# Designing a minibinder for a cyanobacterial coiled coil protein

The target is a coiled coil domain-containing protein from Cyanophyceae.

Target sequence: MSDRLTYQGEMETKLQQLGAQLDQLKAKADQAGEDVKADIEAKIEALKTKRDEITQQLAALKEAGDDAWESLKAGFQSAWDELSKAFEEAASKFKGE

Starting binder: MSSKTRAKLKALYFLLASLIDDLIELIEDSGDSDPEIIERIREAFRELDEAFKEAIEEEDERS

Backbone model:
């Protein structure tokens, strides 16, 4: 029944899951050729940095306690779920050549 | 809505847009880009963009 805590926990969990998906792609890139590996690893590190910045902004937004958060959170969750699914499918197709 | 909250919403939106661009680039550079997967990512971001615009535009009247 705590919808505020539930929504916040779900979003933070989804952001952490992106990190795990990036780690799985990095492991596949380690098995790839050197050119592909280097390029993929650089992009993964940039994404992890952006993930961390987003996590900080989300925490700051929820501390503000404004109703703008309430109007945003359902759309954020839905969009992130589709994004995460699409990225997971792309990562699973990675060949590392 | 406070001006600090509006600024945080805009910063969050910008970071998400930048992350989405990087994810698409990563998928394209991985060599198995599927246009359907990229379109799903763009559709998900369009939903997010609308949610942010509604929250921000009601305060700023920028439509």
């Amino acid at each position: 029944m705590s919808d505020r805590l539930t929504y916040q926990g779900e979003m933070e969990t989804k952001l952490q899951q992106l990190g795990a998906q990036l780690d799985q792609l990095k492991a596949k890139a380690d098995q790839a050729g050197e050119d592909v590996k280097a390029d993929i690893e650089a992009k993964i590190e940039a994404l992890k940095t952006k993930r961390d910045e987003i996590t900080q902004q989300l925490a700051a937004l929820k501390e503000a306690g404004d109703d703008a958060w309430e109007s945003l959170k359902a759309g954020f969750q839905s969009a992130w779920d589709e994004l995460s699914k699409a990225f997971e499918e792309a990562a699973s197709k990675f060949k590392g050549e | 809505m406070s001006s600090k909250t509006r600024a945080k919403l805009k910063a969050l939106y910008f970071l998400l847009a930048s992350l989405i661009d990087d994810l698409i680039e990563l998928i394209e550079d991985s060599g198995d880009s599927d246009p359907e997967i990229i379109e799903r990512i763009r559709e998900a971001f369009r939903e997010l963009d609308e949610a942010f615009k509604e929250a921000i535009e009601e305060e700023d009247e920028r439509s």

Nothing here rests on binding measurements: every structure and every outcome is a computed prediction.

## Trial 1

Is any binding penalty predicted from S30M?

Result: None; it is a large predicted bonus. Binder S30, on helix 1, touches only target F94, whereas methionine also reaches target L25 and A90. The longer, nonpolar side chain probably fills a hydrophobic patch that serine leaves open. This variant becomes the incumbent, the best design so far and the base for further mutations.

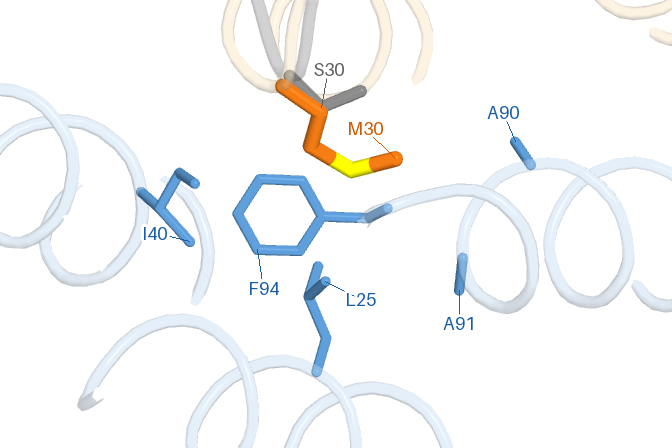
S30M near target L25, A90 and F94, with the old side chain gray, the new one orange and target residues blue. The close-ups each come from a single predicted structure, whose polar contacts are dashed; the discussion ignores those that don't recur across predictions.

## Trial 2

Is the K4R+A11R variant predicted to be the better binder?

Result: No, it is predicted to be comparable, and the incumbent stays. Neither lysine nor arginine at binder position 4 holds a lasting contact with the target. Further along helix 1, R11 rests against target Q57, which alanine only grazes, but this brings no evident benefit.

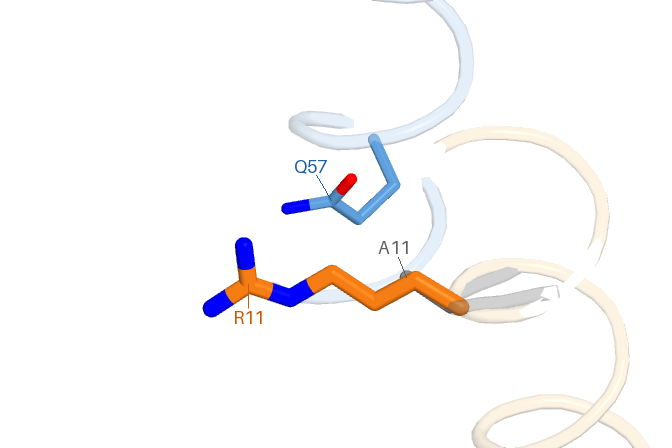
A11R beside target Q57.

## Trial 3

Is I41L+L48M worth making?

Result: Probably not; predicted binding falls sharply, and both are dropped. On binder helix 2, position 41 still meets target L83 and A86, and position 48 still meets target F76 and A79. The contacts do not explain the loss, though side-chain shape may matter at either site.

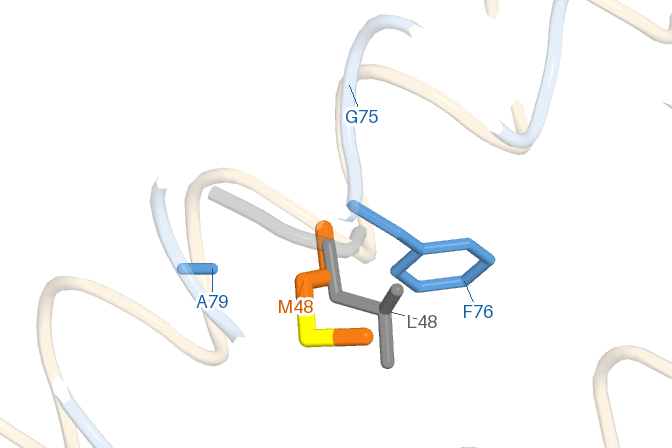
L48M with target G75, F76 and A79.

## Trial 4

Does A11R alone compromise predicted binding relative to the incumbent?

Result: No, it is predicted to match the incumbent, which stays. As in trial 2, binder R11 makes fuller contact with target Q57 than alanine does. Lying against a polar side chain may be worth too little to repay immobilizing a flexible arginine.

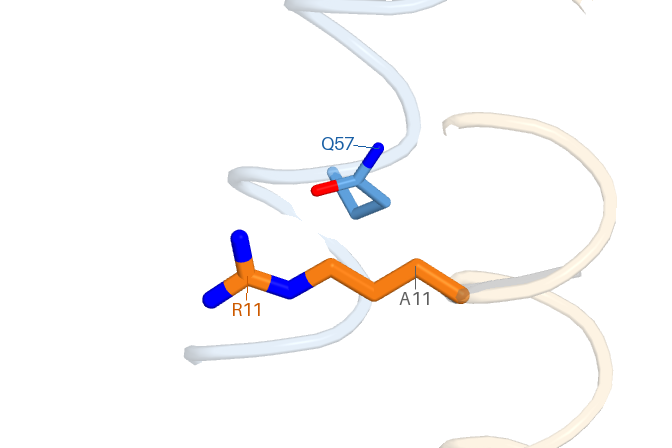
A11R next to target Q57.

## Trial 5

Is a binding penalty expected from I27A+A44S?

Result: Yes, a large predicted penalty, so neither is kept. Binder I27 sits against target F87 and A90, which alanine hardly reaches. Binder S44 retains alanine's contacts with target E82 and L83 and adds a hydrogen bond to the L83 backbone. Lost hydrophobic packing at 27 or a poorly accommodated hydroxyl at 44 could be responsible.

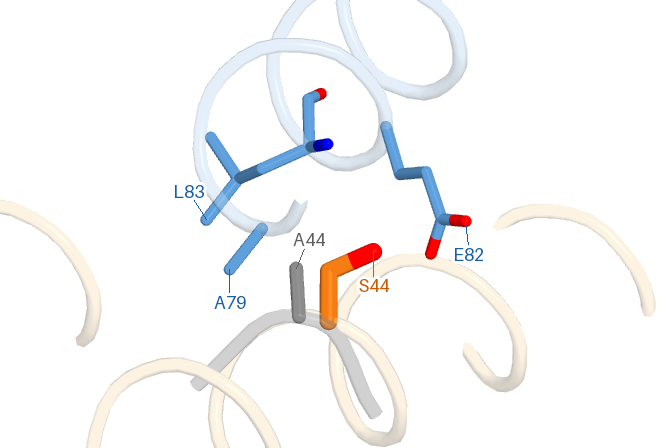
A44S among target A79, E82 and L83.

## Trial 6

Is L19F+E25W predicted to bind better than the incumbent?

Result: No, the prediction is about the same, and the incumbent stays. In the middle of binder helix 1, F19 keeps leucine's contacts with target L47, K50, I54 and W80, trading R51 for L18. Binder W25 leans on target K43, which glutamate only brushes. Both aromatic rings seem to be accommodated.

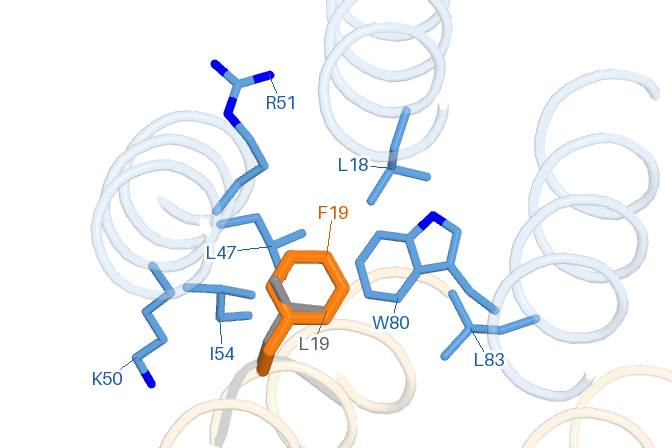
L19F surrounded by target L18, L47, K50, I54 and W80.

## Trial 7

Would T5V+D32A be worthwhile for the binder?

Result: Probably, yes. A gain in binding is predicted, and the pair joins the incumbent. Near the start of binder helix 1, V5 settles against target A64, which threonine scarcely touches. In the binder's connecting loop, A32 meets target A90, where aspartate has no stable partner. Both swap a polar group for a small nonpolar contact, so either could supply the gain.

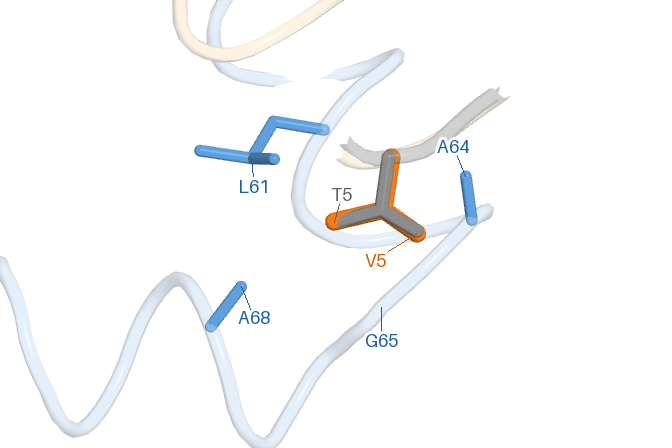
T5V near target L61, A64 and A68.

## Trial 8

Does A44E compromise predicted binding?

Result: Yes, severely in the prediction, and it is discarded. Binder A44 lies just at the edge of contact with target A79, E82 and L83. Glutamate presses on A79 and puts its negative charge near E82. Repulsion and crowding are both plausible causes, and contacts shift as far away as binder L16, which loses target W80.

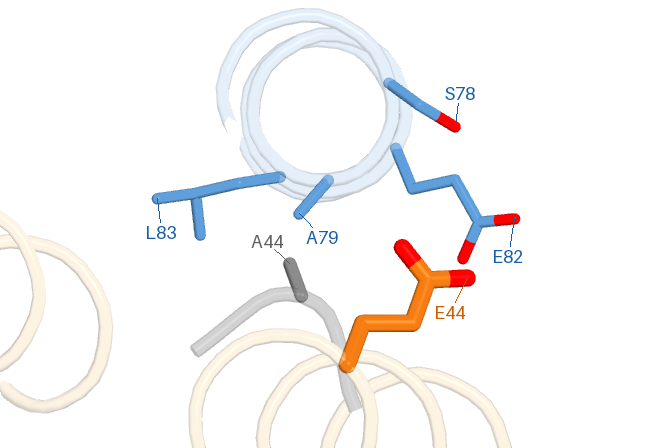
A44E facing target A79, E82 and L83.

## Trial 9

Does A44W+F52I carry a predicted binding penalty?

Result: Yes, a heavy one is predicted, and the incumbent stays. Binder W44 pushes against target A79 and E82, while I52 keeps phenylalanine's contact with target L72. Binder L16 again loses target W80. That echo of trial 8 suggests that bulk at 44 disturbs the fit even without a charge, although F52I may contribute.

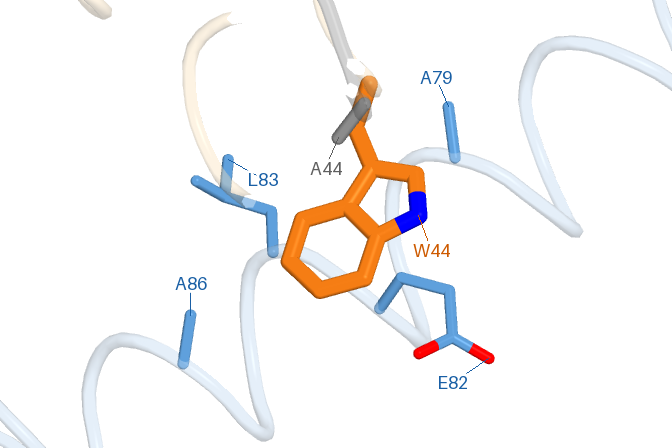
A44W with target A79, E82, L83 and A86.

## Trial 10

Is the E25A+F52I variant expected to be the better binder?

Result: No, it is predicted to be worse and is set aside. Binder position 25 still touches target K43 as alanine, but I52 almost loses target L72, against which phenylalanine rests. Poorer packing at 52 is a reasonable inference, though neither mutation is tested alone.

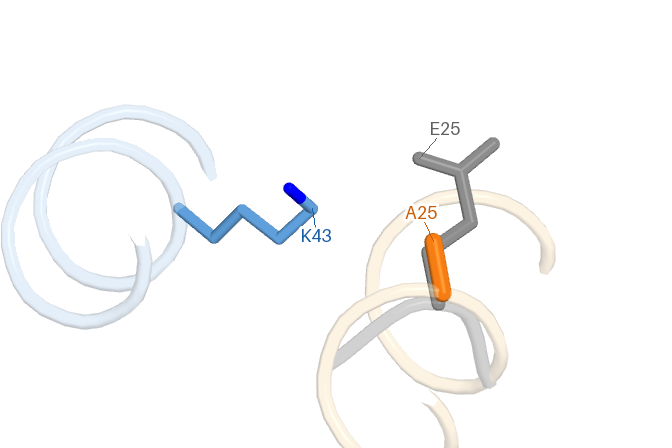
E25A beside target K43.

## Trial 11

Is V5L+L26W worth adopting?

Result: Probably not; predicted binding drops steeply, and the incumbent stays. Binder V5 touches target A64, while binder L26 nestles among target L25, I40, K43, L47 and F87. The variant cannot be placed reliably on the target, so its contacts are unknown. Tryptophan may overfill the pocket around 26, but V5L cannot be cleared.

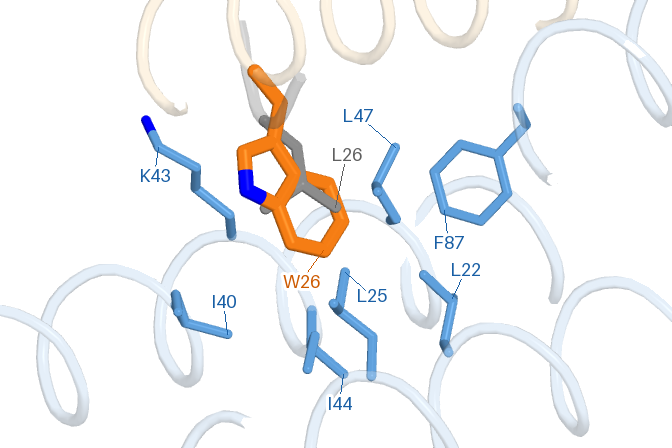
L26W amid target L25, I40, K43, L47 and F87.

## Trial 12

Does D29W weaken predicted binding relative to the incumbent?

Result: No, the two are predicted to match, and D29 stays. This binder aspartate forms a salt bridge with target K43 but lies near the negative target D39. Tryptophan instead spreads over target V36, D39, I40, K43 and F94. Broader packing and relief of repulsion may simply offset the lost salt bridge.

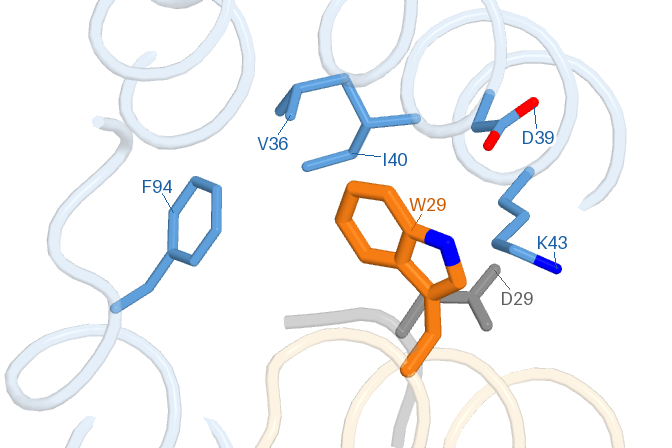
D29W with target V36, D39, I40, K43 and F94.

## Trial 13

Is there any predicted binding penalty from L9M+E47L?

Result: None is predicted, and no bonus either, so neither is kept. Binder M9 retains leucine's contact with target L61 and adds A68. At binder position 47, leucine lies against target A79, which glutamate only skims. Extra contact again fails to improve the design.

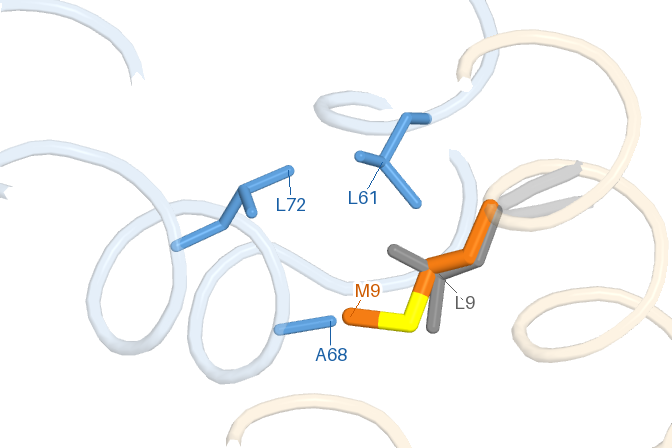
L9M near target L61, A68 and L72.

## Trial 14

Is L15A+L26Y predicted to make a better binder?

Result: No, it is predicted to be far worse and is dropped. No dependable bound arrangement emerges. Alanine probably gives up much of binder L15's packing against target E53, I54 and Q57, while tyrosine brings a bulky ring and a hydroxyl to the largely nonpolar pocket around binder L26. Either could be damaging.

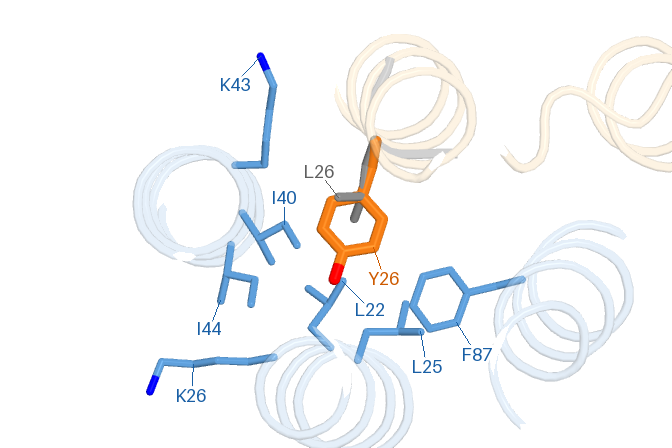
L26Y among target L25, I40, K43 and F87.

## Trial 15

Is S18W+L26P worth it?

Result: Probably not; a large fall in binding is predicted, and the incumbent stays. The variant's position on the target is uncertain. Tryptophan removes the binder S18 hydroxyl, at a site hydrogen-bonded to target K50. Proline lacks a backbone amide hydrogen and may distort helix 1, besides sacrificing leucine's packing.

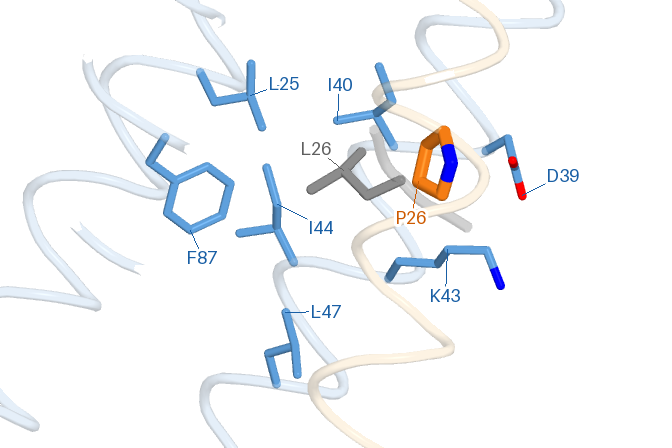
L26P with target L25, I40, K43, L47 and F87.

## Trial 16

Does E25Q+E58K compromise the computed binding?

Result: No, it is predicted to equal the incumbent, which stays. Binder Q25 touches target K43 as glutamate does. On binder helix 2, K58 loses glutamate's hydrogen bond to target S71. Neither negative charge appears essential.

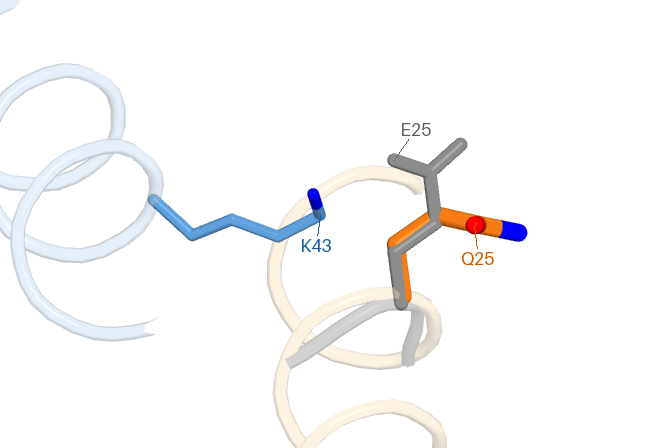
E25Q next to target K43.

## Trial 17

Is any binding penalty expected from L12H+D34S?

Result: Yes, a large predicted penalty, and both are discarded. Binder L12 lies against target I54 and Q57; histidine leaves I54 and hydrogen-bonds to target Y7 and Q57. In the binder loop, S34 gives up the salt bridge to target K93. Binder L16 also loses target F76 and W80. The new polar contacts apparently cannot repay these losses.

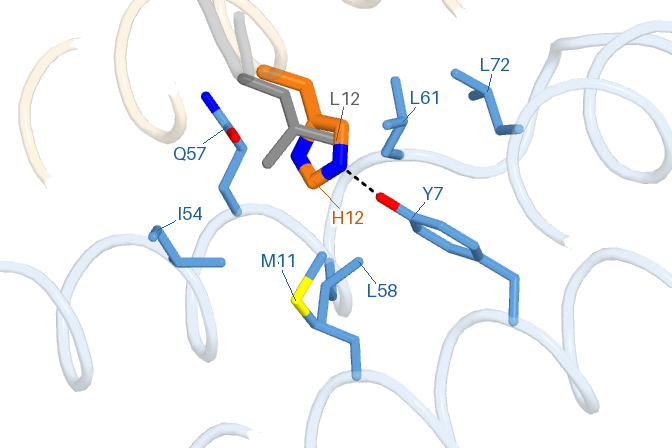
L12H near target Y7, I54, Q57 and L61.

## Trial 18

Is the M1G+A11R variant predicted to be the better binder?

Result: Yes, it is predicted to be better and becomes the incumbent. Binder position 1 has no lasting target contact before or after, and position 11 touches target Q57 either way. Elsewhere, binder E47 gains packing against target S78, and binder R62 hydrogen-bonds to the target D67 backbone. A11R alone is neutral in trial 4, which hints at M1G or the combination, but the local contacts offer no explanation.

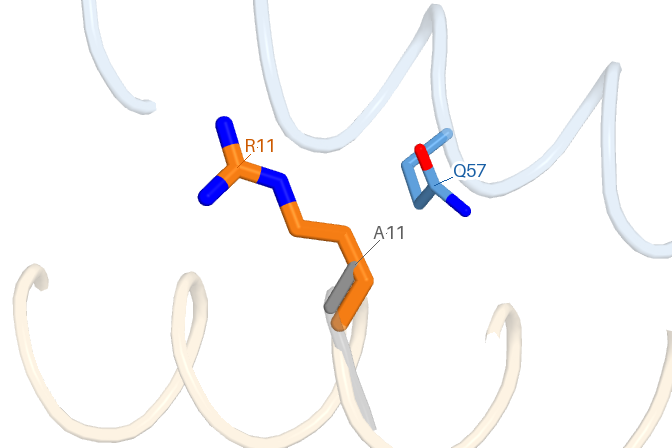
A11R alongside target Q57.

## Trial 19

Would L16Q+F52Q be worth making?

Result: Probably not; binding is predicted to fall greatly, and neither is kept. Binder L16 sits among target I54, F76 and W80. Glutamine keeps the first two contacts and hydrogen-bonds to W80, while binder Q52 still meets target L72. Burying polar amides against these nonpolar surfaces probably costs more than a hydrogen bond returns.

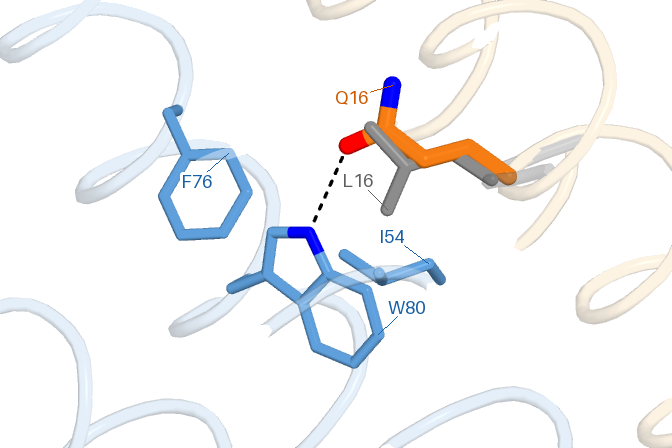
L16Q with target I54, F76 and W80.

## The final design

The best design carries M1G+T5V+A11R+S30M+D32A. It is predicted to bind far better than the starting binder, and its interface is modelled with confidence.

Final sequence: GSSKVRAKLKRLYFLLASLIDDLIELIEDMGASDPEIIERIREAFRELDEAFKEAIEEEDERS

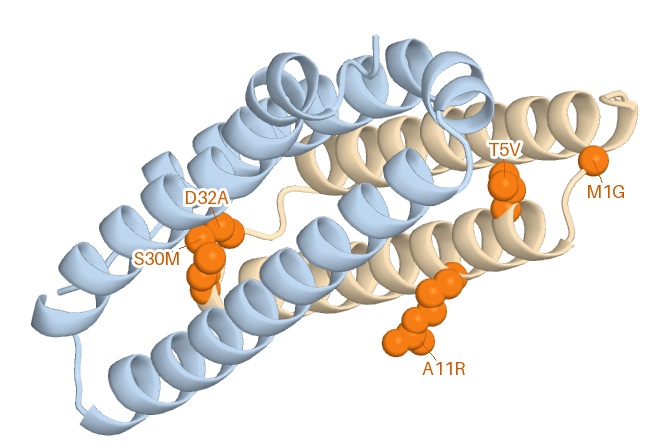
The final complex, with the target pale blue, the binder pale orange and side chains that differ from the start as orange spheres.

## What this target wants from a binder

The predictions favor a continuous hydrophobic face across both binder helices. On helix 1, L12, L15, L16 and L19 gather around target I54, while binder L23, L26 and I27 meet target F87. On helix 2, I41, L48 and F52 cover target L83, F76 and L72, respectively. Polar contacts flank this face, including salt bridges from binder D22, D34 and R40 to target K50, K93 and E89.

The clearest predicted gain comes from a long nonpolar side chain, methionine, at binder position 30. Small nonpolar residues at 5 and 32 are favored as a pair, as is glycine at 1 with arginine at 11. Binder positions 9, 19, 25, 29, 47 and 58 accept some substitutions with little predicted effect.

The predictions also favor keeping alanine at binder position 44 and leucine at 26: every variant replacing either fares far worse, although only A44E is tested alone. With the same caution about paired mutations, they argue against polar residues at 12, 16 and 52, against trimming 15 or 27, and against assuming that hydrophobic swaps at 41 and 48 are harmless.